Client: My target is autophagy-related protein 8B from land plants, and my binder is a nanobody.

Target sequence: MAKSSFKLDHTLERRQAEANRIREKYSDRIPVIVEKAERSDIPDIDKKKYLVPADLTVGQFVYVVRKRIKLSPEKAIFIFVKNTLPPTAALMSAIYEENKDEDGFLYMTYSGENTFGLL

Starting nanobody: QVQLQESGGGLVQAGGSLRLSCAASGRISNIASMGWYRQAPGKERELVATITSDGIIKYADSVRGRFTIARDNAKNTVYLQMNSLNPEDTAVYYCNADRLDSVGIALDDYWGQGTQVTVSS

The predicted pose of the binder on its target:
């Protein structure tokens, strides 16, 4: 079982306070935590916390993450929300409203493999 | 990698004034906003005032008309002029700065150590 390192490093109260601060100060942005899936050989990401424009699509955000980890052009990247691949044409705001954590952040996990469960 | 240095706190009588300062140093490029938050004993940290690099200002309703925030972009310093202080303003005041990466999405936030403001009746 992989736990979010952001959740391990910060209490629920502090995570809630931070998400609330972001939403209040940057009302057109959504607070997103991006972390690497356990056991993936894809490069690590250097920053976990993102202020994502509400009108950005999932596909556009995947591109941002791809560039940040400097992934080789021939390698695939998959970004999951609650172990499911969100539609690339969906707005990040829609994904947020349906999947936000109790702390107010949207958690996304990236991997080089498109695997579900025991694949 | 951004350091925030607060000054100007202290003890003041009700009806008095204080001016807080917060200077940012270190990797200070791309600071998107600076501001002040406060925390009274037993309460959650709350917004007091923020100012963005392009000059957008927000105040908590409880301080509007009494407090004024100003930013000196050349010195990366933010000021909070606090007038007509009352005992309910007693709190530790924290400076905050948000820095964004070059594409404007990844967030680093920084907080000062806090400066005590005590308003006696």
């Amino acid at each position: 079982m992989a736990k979010s390192s952001f959740k391990l490093d910060h209490t629920l109260e502090r995570r809630q306070a931070e998400a609330n601060r972001i939403r209040e100060k940057y009302s057109d942005r959504i607070p997103v935590i991006v972390e690497k899936a356990e056991r993936s050989d894809i490069p690590d990401i250097d920053k976990k916390k993102y202020l994502v424009p509400a009108d950005l699509t999932v596909g556009q955000f995947v591109y941002v993450v791809r560039k940040r980890i400097k992934l080789s052009p021939e390698k695939a990247i998959f970004i999951f929300v609650k172990n499911t691949l969100p539609p690339t044409a969906a707005l990040m705001s829609a994904i947020y409203e349906e999947n936000k954590d109790e702390d107010g952040f949207l958690y996304m996990t990236y991997s080089g493999e498109n695997t579900f469960g025991l694949l | 990698q951004v350091q925030l240095q607060e000054s100007g706190g202290g003890l003041v009588q009700a009806g008095g004034s204080l001016r807080l300062s917060c200077a940012a140093s270190g990797r200070i490029s791309n600071i998107a906003s600076m501001g002040w938050y406060r925390q009274a004993p037993g309460k959650e940290r709350e917004l007091v005032a923020t100012i963005t690099s392009d000059g957008i200002i927000k105040y908590a309703d409880s301080v509007r008309g009494r407090f004024t925030i100003a930013r000196d972009n050349a010195k990366n310093t933010v000021y909070l002029q606090m007038n007509s202080l009352n005992p309910e303003d007693t709190a530790v005041y924290y400076c905050n700065a948000d820095r964004l990466d070059s594409v404007g999405i990844a967030l680093d936030d920084y907080w000062g150590q806090g400066t005590q403001v005590t308003v006696s009746s």

Where do they meet?

Consultant: Numbering sequentially along each chain, the nanobody's CDR3 pairs with the target strand carrying K49 and L51. Around it lie hydrophobic target residues such as I22 and V64, and basic ones including R21, K25, K47 and R68. Every structure and outcome here is a prediction, with no experimental measurement behind it.

Client: In CDR3, D108 rests against target K47 and forms a salt bridge with it. Tell me what D108E does to affinity.

Consultant: It is predicted to lower it. The candidate has no reliable pose, so contacts cannot explain why. The charge is unchanged, which suggests the extra length is unhelpful in this setting.

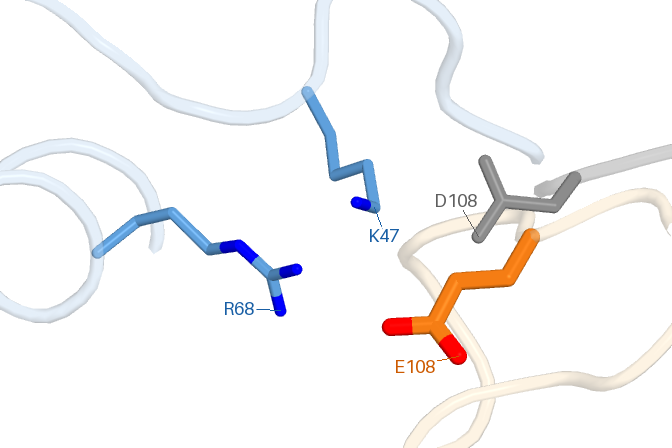
D108E beside target K47 and R68, with the old side chain gray, the new one orange and target residues blue. These views use one predicted model apiece and draw its polar contacts as dashes; the discussion ignores those that don't recur across predictions.

Client: S33, in CDR1, hydrogen-bonds to target K25 and Y26. Is S33L favourable or unfavourable for binding?

Consultant: Unfavourable, as modelled. Its placement is uncertain, but leucine has no hydroxyl, so it presumably gives up those bonds while adding bulk at a polar spot.

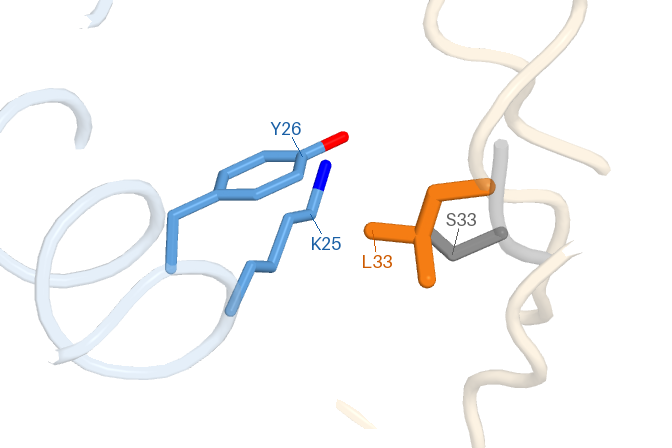
S33L with target K25 and Y26.

Client: D98, in CDR3, forms salt bridges with target R21 and K25, and both hydrogen-bonds to and leans on Y26. If D98G were built, would it beat the parent sequence at binding?

Consultant: Probably not; it is expected to fall short. No dependable pose emerges, though glycine has no side chain to supply any of those interactions.

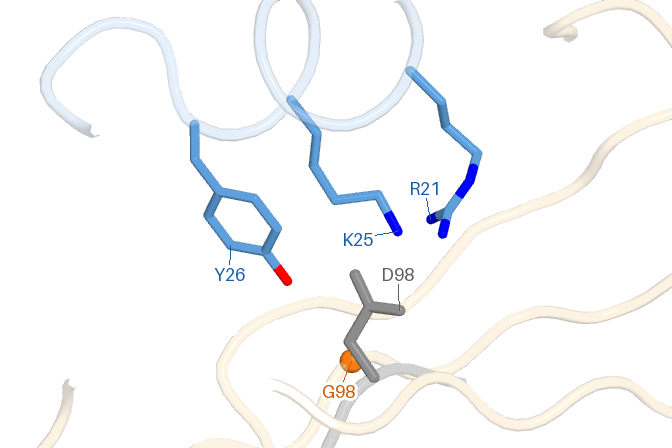
D98G with target R21, K25 and Y26.

Client: Also in CDR3, A106 lies against target K47 and Y50, while D109 pairs with target R21 and K49 but sits near the like-charged E18. Is A106D+D109K likely to harm binding?

Consultant: Yes, it is predicted to be harmful. The new contacts are unresolved. Lysine might repel the aspartate's former partners, or a charge might fit poorly in place of alanine; I cannot separate the two.

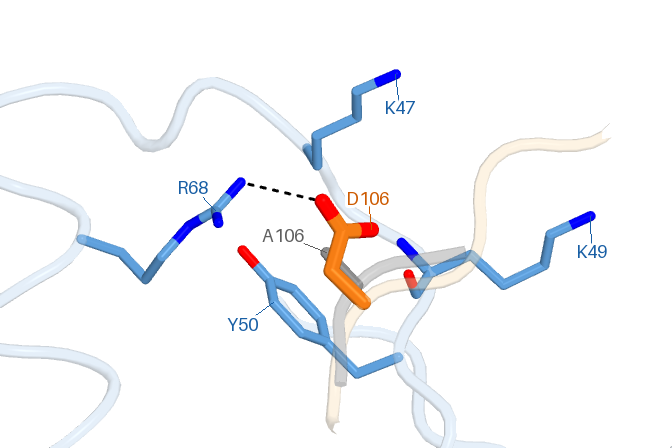
A106D with target K47, K49, Y50 and R68.

Client: Between them, binder D98 and D109 form salt bridges to target R21, K25 and K49. What does D98W+D109W do to affinity?

Consultant: It lowers predicted affinity sharply. With no trustworthy pose, I can only infer that two large, neutral rings replace the acids poorly among these basic residues.

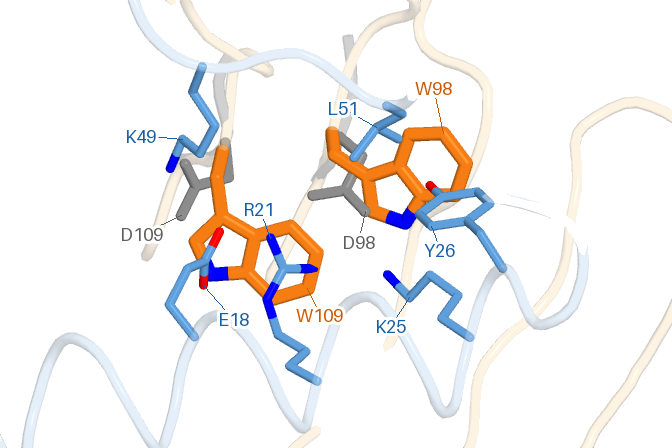
D98W+D109W laid onto the parent's pose, with target E18, R21, K25, Y26, K49 and L51.

Client: L107, in CDR3, nestles against target I22, K49 and L51, and shares a backbone hydrogen bond with K49. State whether L107P is favourable or unfavourable.

Consultant: Unfavourable, by prediction, and without a settled pose. Proline lacks an amide hydrogen and restricts the backbone, so it probably disrupts strand pairing as well as shrinking the hydrophobic contact.

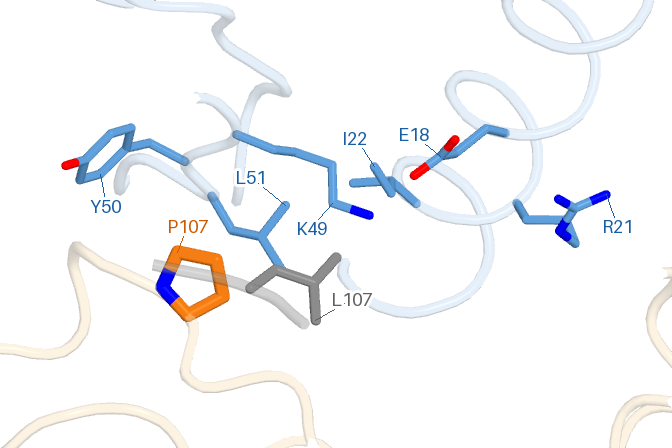
L107P with target residues including I22, K49 and L51.

Client: Binder D98 engages target R21, K25 and Y26, and D101, further along CDR3, forms a salt bridge with target R68. Would D98N+D101G outdo the parent sequence?

Consultant: Probably not; it is computed to fall far short. Its position on the target is unclear. Both substitutions remove a negative charge facing a basic partner, which is a plausible cause, though neither is tested alone.

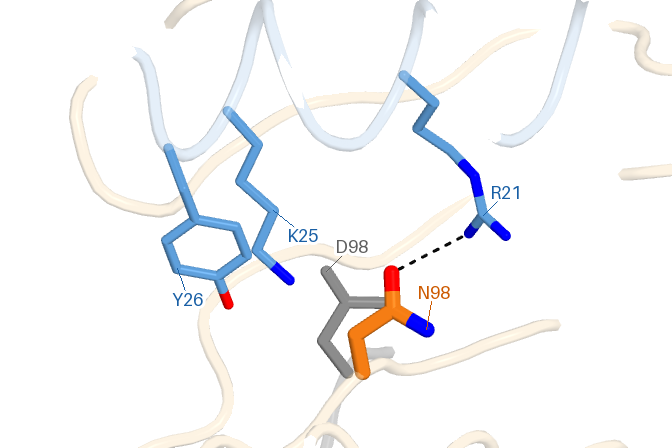
D98N with target R21, K25 and Y26.

Client: L100, in CDR3, touches target L51, close to D98's polar network. Is D98L+L100I likely to be harmful?

Consultant: Yes, severely so in the prediction, and no clear pose results. I suspect the loss of the aspartate, given D98G, but isoleucine's different branching could contribute.

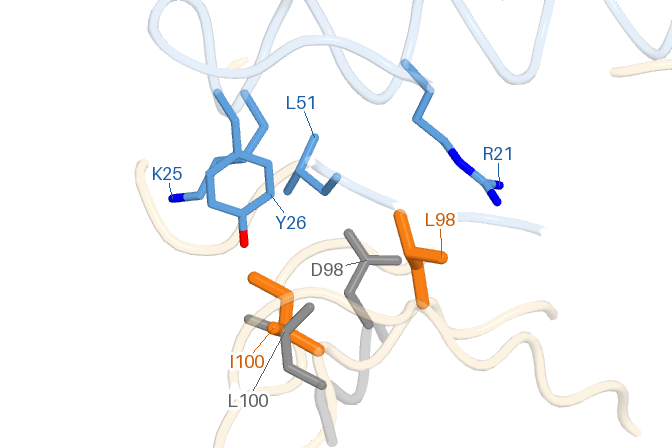
D98L+L100I with target R21, K25, Y26 and L51.

Client: Back to binder A106, against target K47 and Y50. Tell me what A106V does to affinity.

Consultant: It is expected to reduce it. There are no reliable contacts to inspect, but the space beside those residues may suit a methyl group better than a branched side chain.

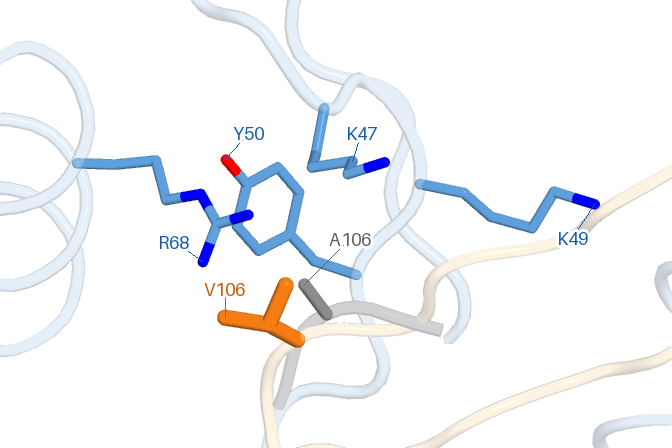
A106V with target K47, K49, Y50 and R68.

Client: I105, in CDR3, contacts target Y50 and V64, and its backbone bonds to that of target L51. Is I105L favourable or unfavourable?

Consultant: Favourable, as predicted binding goes, so this candidate becomes the parent sequence. Leucine keeps the backbone bond and target V64, and touches P53 instead of Y50. Moving the branch outward probably fits this hydrophobic patch better. Binder R99 also no longer sits close to the like-charged target K47.

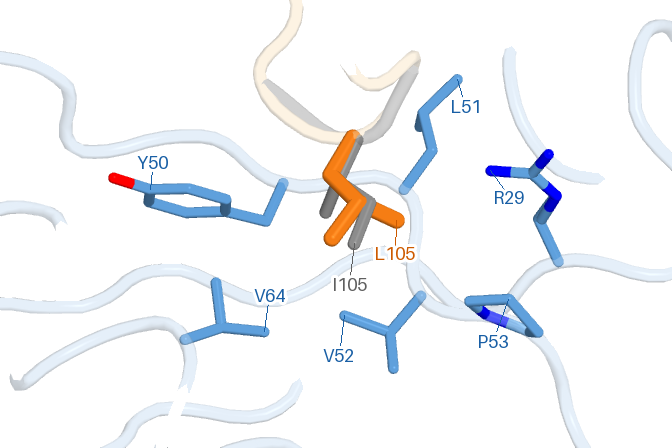
I105L with target residues including Y50, L51, P53 and V64.

Client: In this parent, D98 still bonds to target R21, K25 and Y26, and D108 to target K47. Assuming D98N+D108S were built, would it bind better?

Consultant: Probably not; modelled binding is much weaker, and the pose is indeterminate. Asparagine and serine can hydrogen-bond but cannot form salt bridges, so lost charge pairing is again a likely explanation.

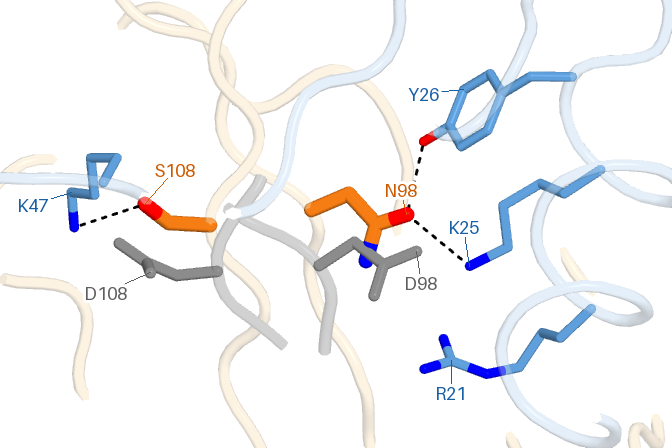
D98N+D108S with target R21, K25, Y26 and K47.

Client: Binder A106 remains against target K47 and Y50. Is A106F likely to hurt binding?

Consultant: Yes, the predicted loss is large. No convincing pose shows why, but aspartate, valine and phenylalanine are all bigger than alanine and all appear in weaker candidates, which suggests limited room.

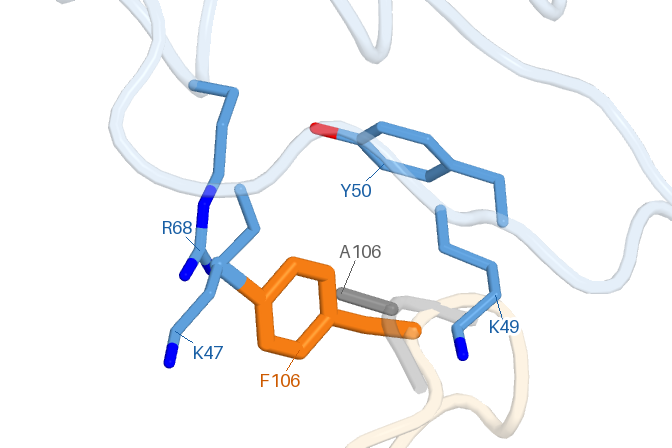
A106F with target K47, K49, Y50 and R68.

Client: K58, in CDR2, now only grazes target E24, and V103, in CDR3, has no lasting contact. What does K58I+V103S do to affinity?

Consultant: It raises computed affinity, and both substitutions join the parent sequence. I58 lies against target E24 and K25, while S103 just brushes target V64. Isoleucine may suit the hydrocarbon stems of those charged side chains, and it removes a positive charge near K25, but the credit cannot be assigned to either substitution.

Elsewhere, framework Y37 gains a hydrogen bond to target R21, framework E44 a salt bridge to target R14, and L105 a contact with target F61. Binder N96 loses its bond to target K25, and L107 its contact with target I22.

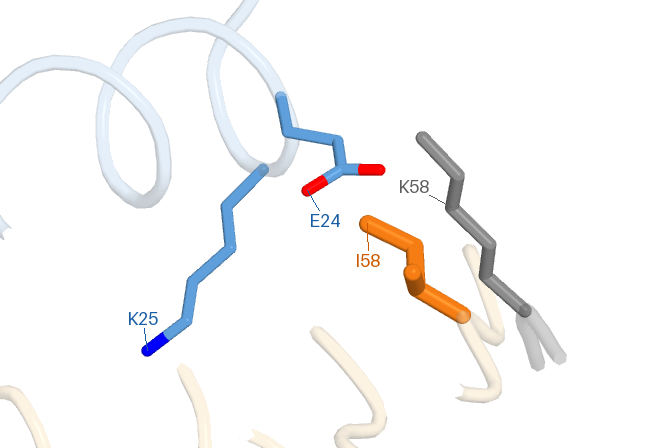
K58I with target E24 and K25.

Client: Binder L105 now sits among target V52, P53, F61 and V64, and L107 against target K49 and L51. State whether L105E+L107I is favourable or unfavourable.

Consultant: Unfavourable, according to the prediction. Both backbone bonds survive and I107 keeps leucine's partners, but E105's side chain retains only target V64. Binder I58 also slips from target K25, and L100 from target L51. A charge in the hydrophobic patch seems the likelier culprit.

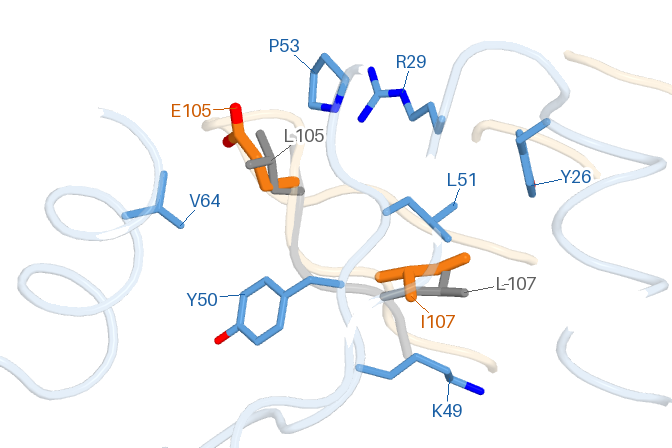
L105E+L107I with target residues including K49, L51, P53 and V64.

Client: Binder I58 covers target E24 and K25, and D108 still pairs with target K47. Would I58G+D108E beat the parent sequence?

Consultant: Probably not; it is predicted to trail by a wide margin. G58 makes no stable contact, and E108 touches target K47 without the salt bridge. Binder S33 settles against target K25, but target R14 loses its pairing with framework E44 and lies near the positive framework R45. Lost packing and poorer charge pairing may both matter.

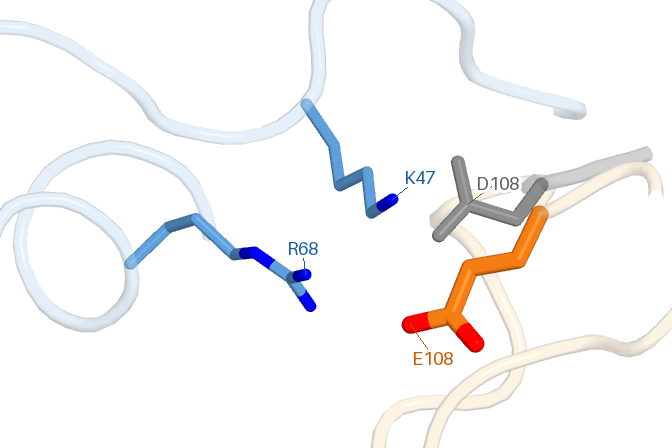
D108E with target K47 and R68.

Client: Binder L105 occupies its hydrophobic patch, while D109 now merely sits near the like-charged target E18. Is L105I+D109H likely to be harmful?

Consultant: Yes, modelled binding weakens. H109 hydrogen-bonds to target K49, and I105 trades target F61 for Y50. Binder Y37 stops resting on target R21, and D98 loses its hydrogen bond to target Y26. Undoing I105L could account for the decline, so histidine's own effect is unknown.

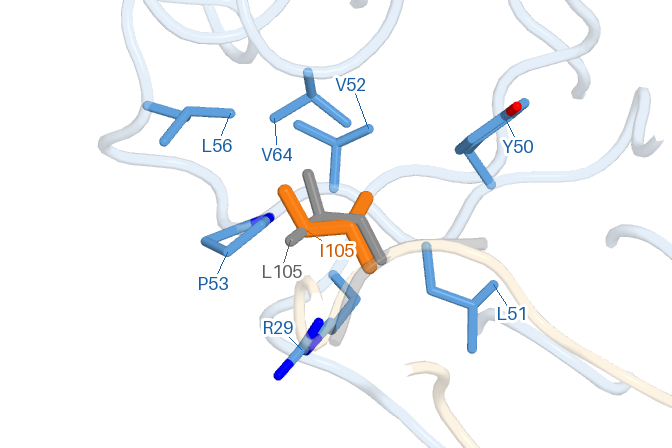
L105I with target residues including Y50, V52, P53 and V64.

Client: N96, at the base of CDR3, only skims target K25. Tell me what N96I+L105I does to affinity, with the same leucine replaced.

Consultant: It is computed to lower it greatly. I96 has no persistent contact, although I105 keeps leucine's partners and adds target Y50 and L56, and binder A106 and D108 reach target R68. Meanwhile, S33's bond to target K25, CDR2 T50's contact with it, and D98's bond to target Y26 disappear. Loosening that region apparently outweighs the added contacts.

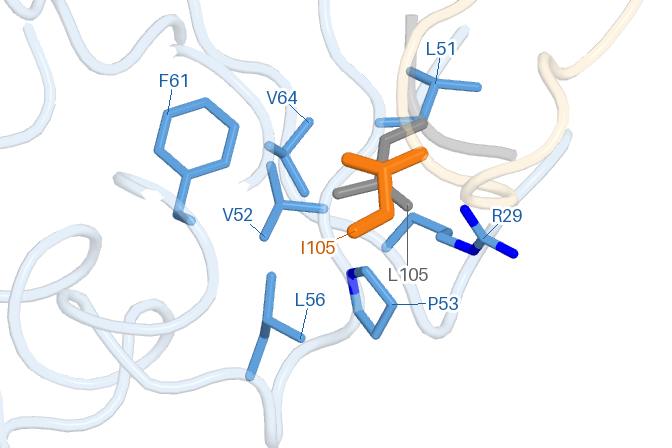
L105I with target residues including V52, P53, L56, F61 and V64.

Client: Binder D108 has its salt bridge to target K47, and D109 remains near target E18. Is D108E+D109Y favourable or unfavourable?

Consultant: Strongly favourable in the prediction, and both are kept. E108 holds the salt bridge, while Y109 lies against target E18 and hydrogen-bonds to it. Binder D98 regains packing with target Y26, L107 returns to target I22, and S103 bonds to target R68.

Tyrosine plausibly turns a repulsion into a useful contact. D108E alone is unfavourable in the starting nanobody, which points toward Y109, but the background differs and D109Y is never isolated.

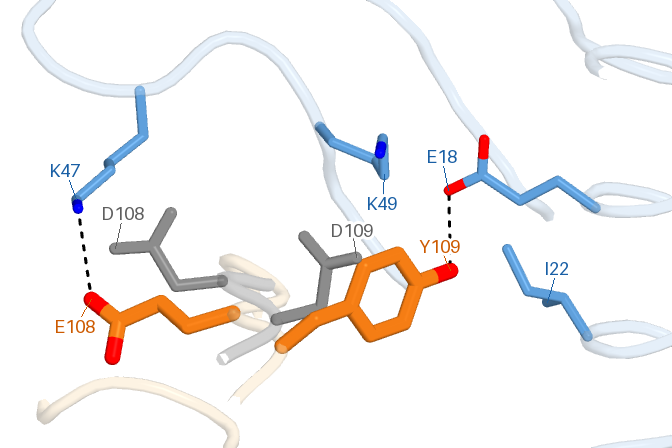
D108E+D109Y with target E18, I22, K47 and K49.

Client: Which design comes out best overall?

Consultant: The one carrying K58I+V103S+I105L+D108E+D109Y. It is predicted to bind far better than the start, with a confidently modelled interface.

Final nanobody: QVQLQESGGGLVQAGGSLRLSCAASGRISNIASMGWYRQAPGKERELVATITSDGIIIYADSVRGRFTIARDNAKNTVYLQMNSLNPEDTAVYYCNADRLDSSGLALEYYWGQGTQVTVSS

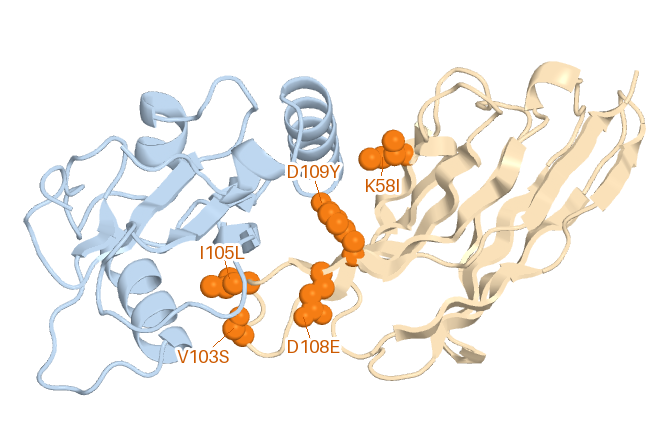
The whole final complex, with the target pale blue, the binder pale orange and side chains that differ from the start as orange spheres.

Client: What does this target want from a binder?

Consultant: The predictions favour a CDR3 that pairs backbone to backbone with target K49 and L51, presenting two hydrophobic side chains around a small one. Here, L105 faces target P53, F61 and V64, A106 sits by target K47 and Y50, and L107 meets target I22 and L51.

They also favour a polar anchor from binder S33 and D98 to target K25 and Y26, with acids at binder 101 and 108 facing target R68 and K47. At the edges, hydrophobic I58, hydrogen-bonding S103 and neutral, aromatic Y109 look useful, though each arrives with another substitution.

They argue against replacing D98, enlarging A106, or putting leucine at 33 or proline at 107. Paired substitutions also warn against a charge at 105 or glycine at 58. Even conservative swaps need checking, since leucine and isoleucine at 105 give different predicted binding.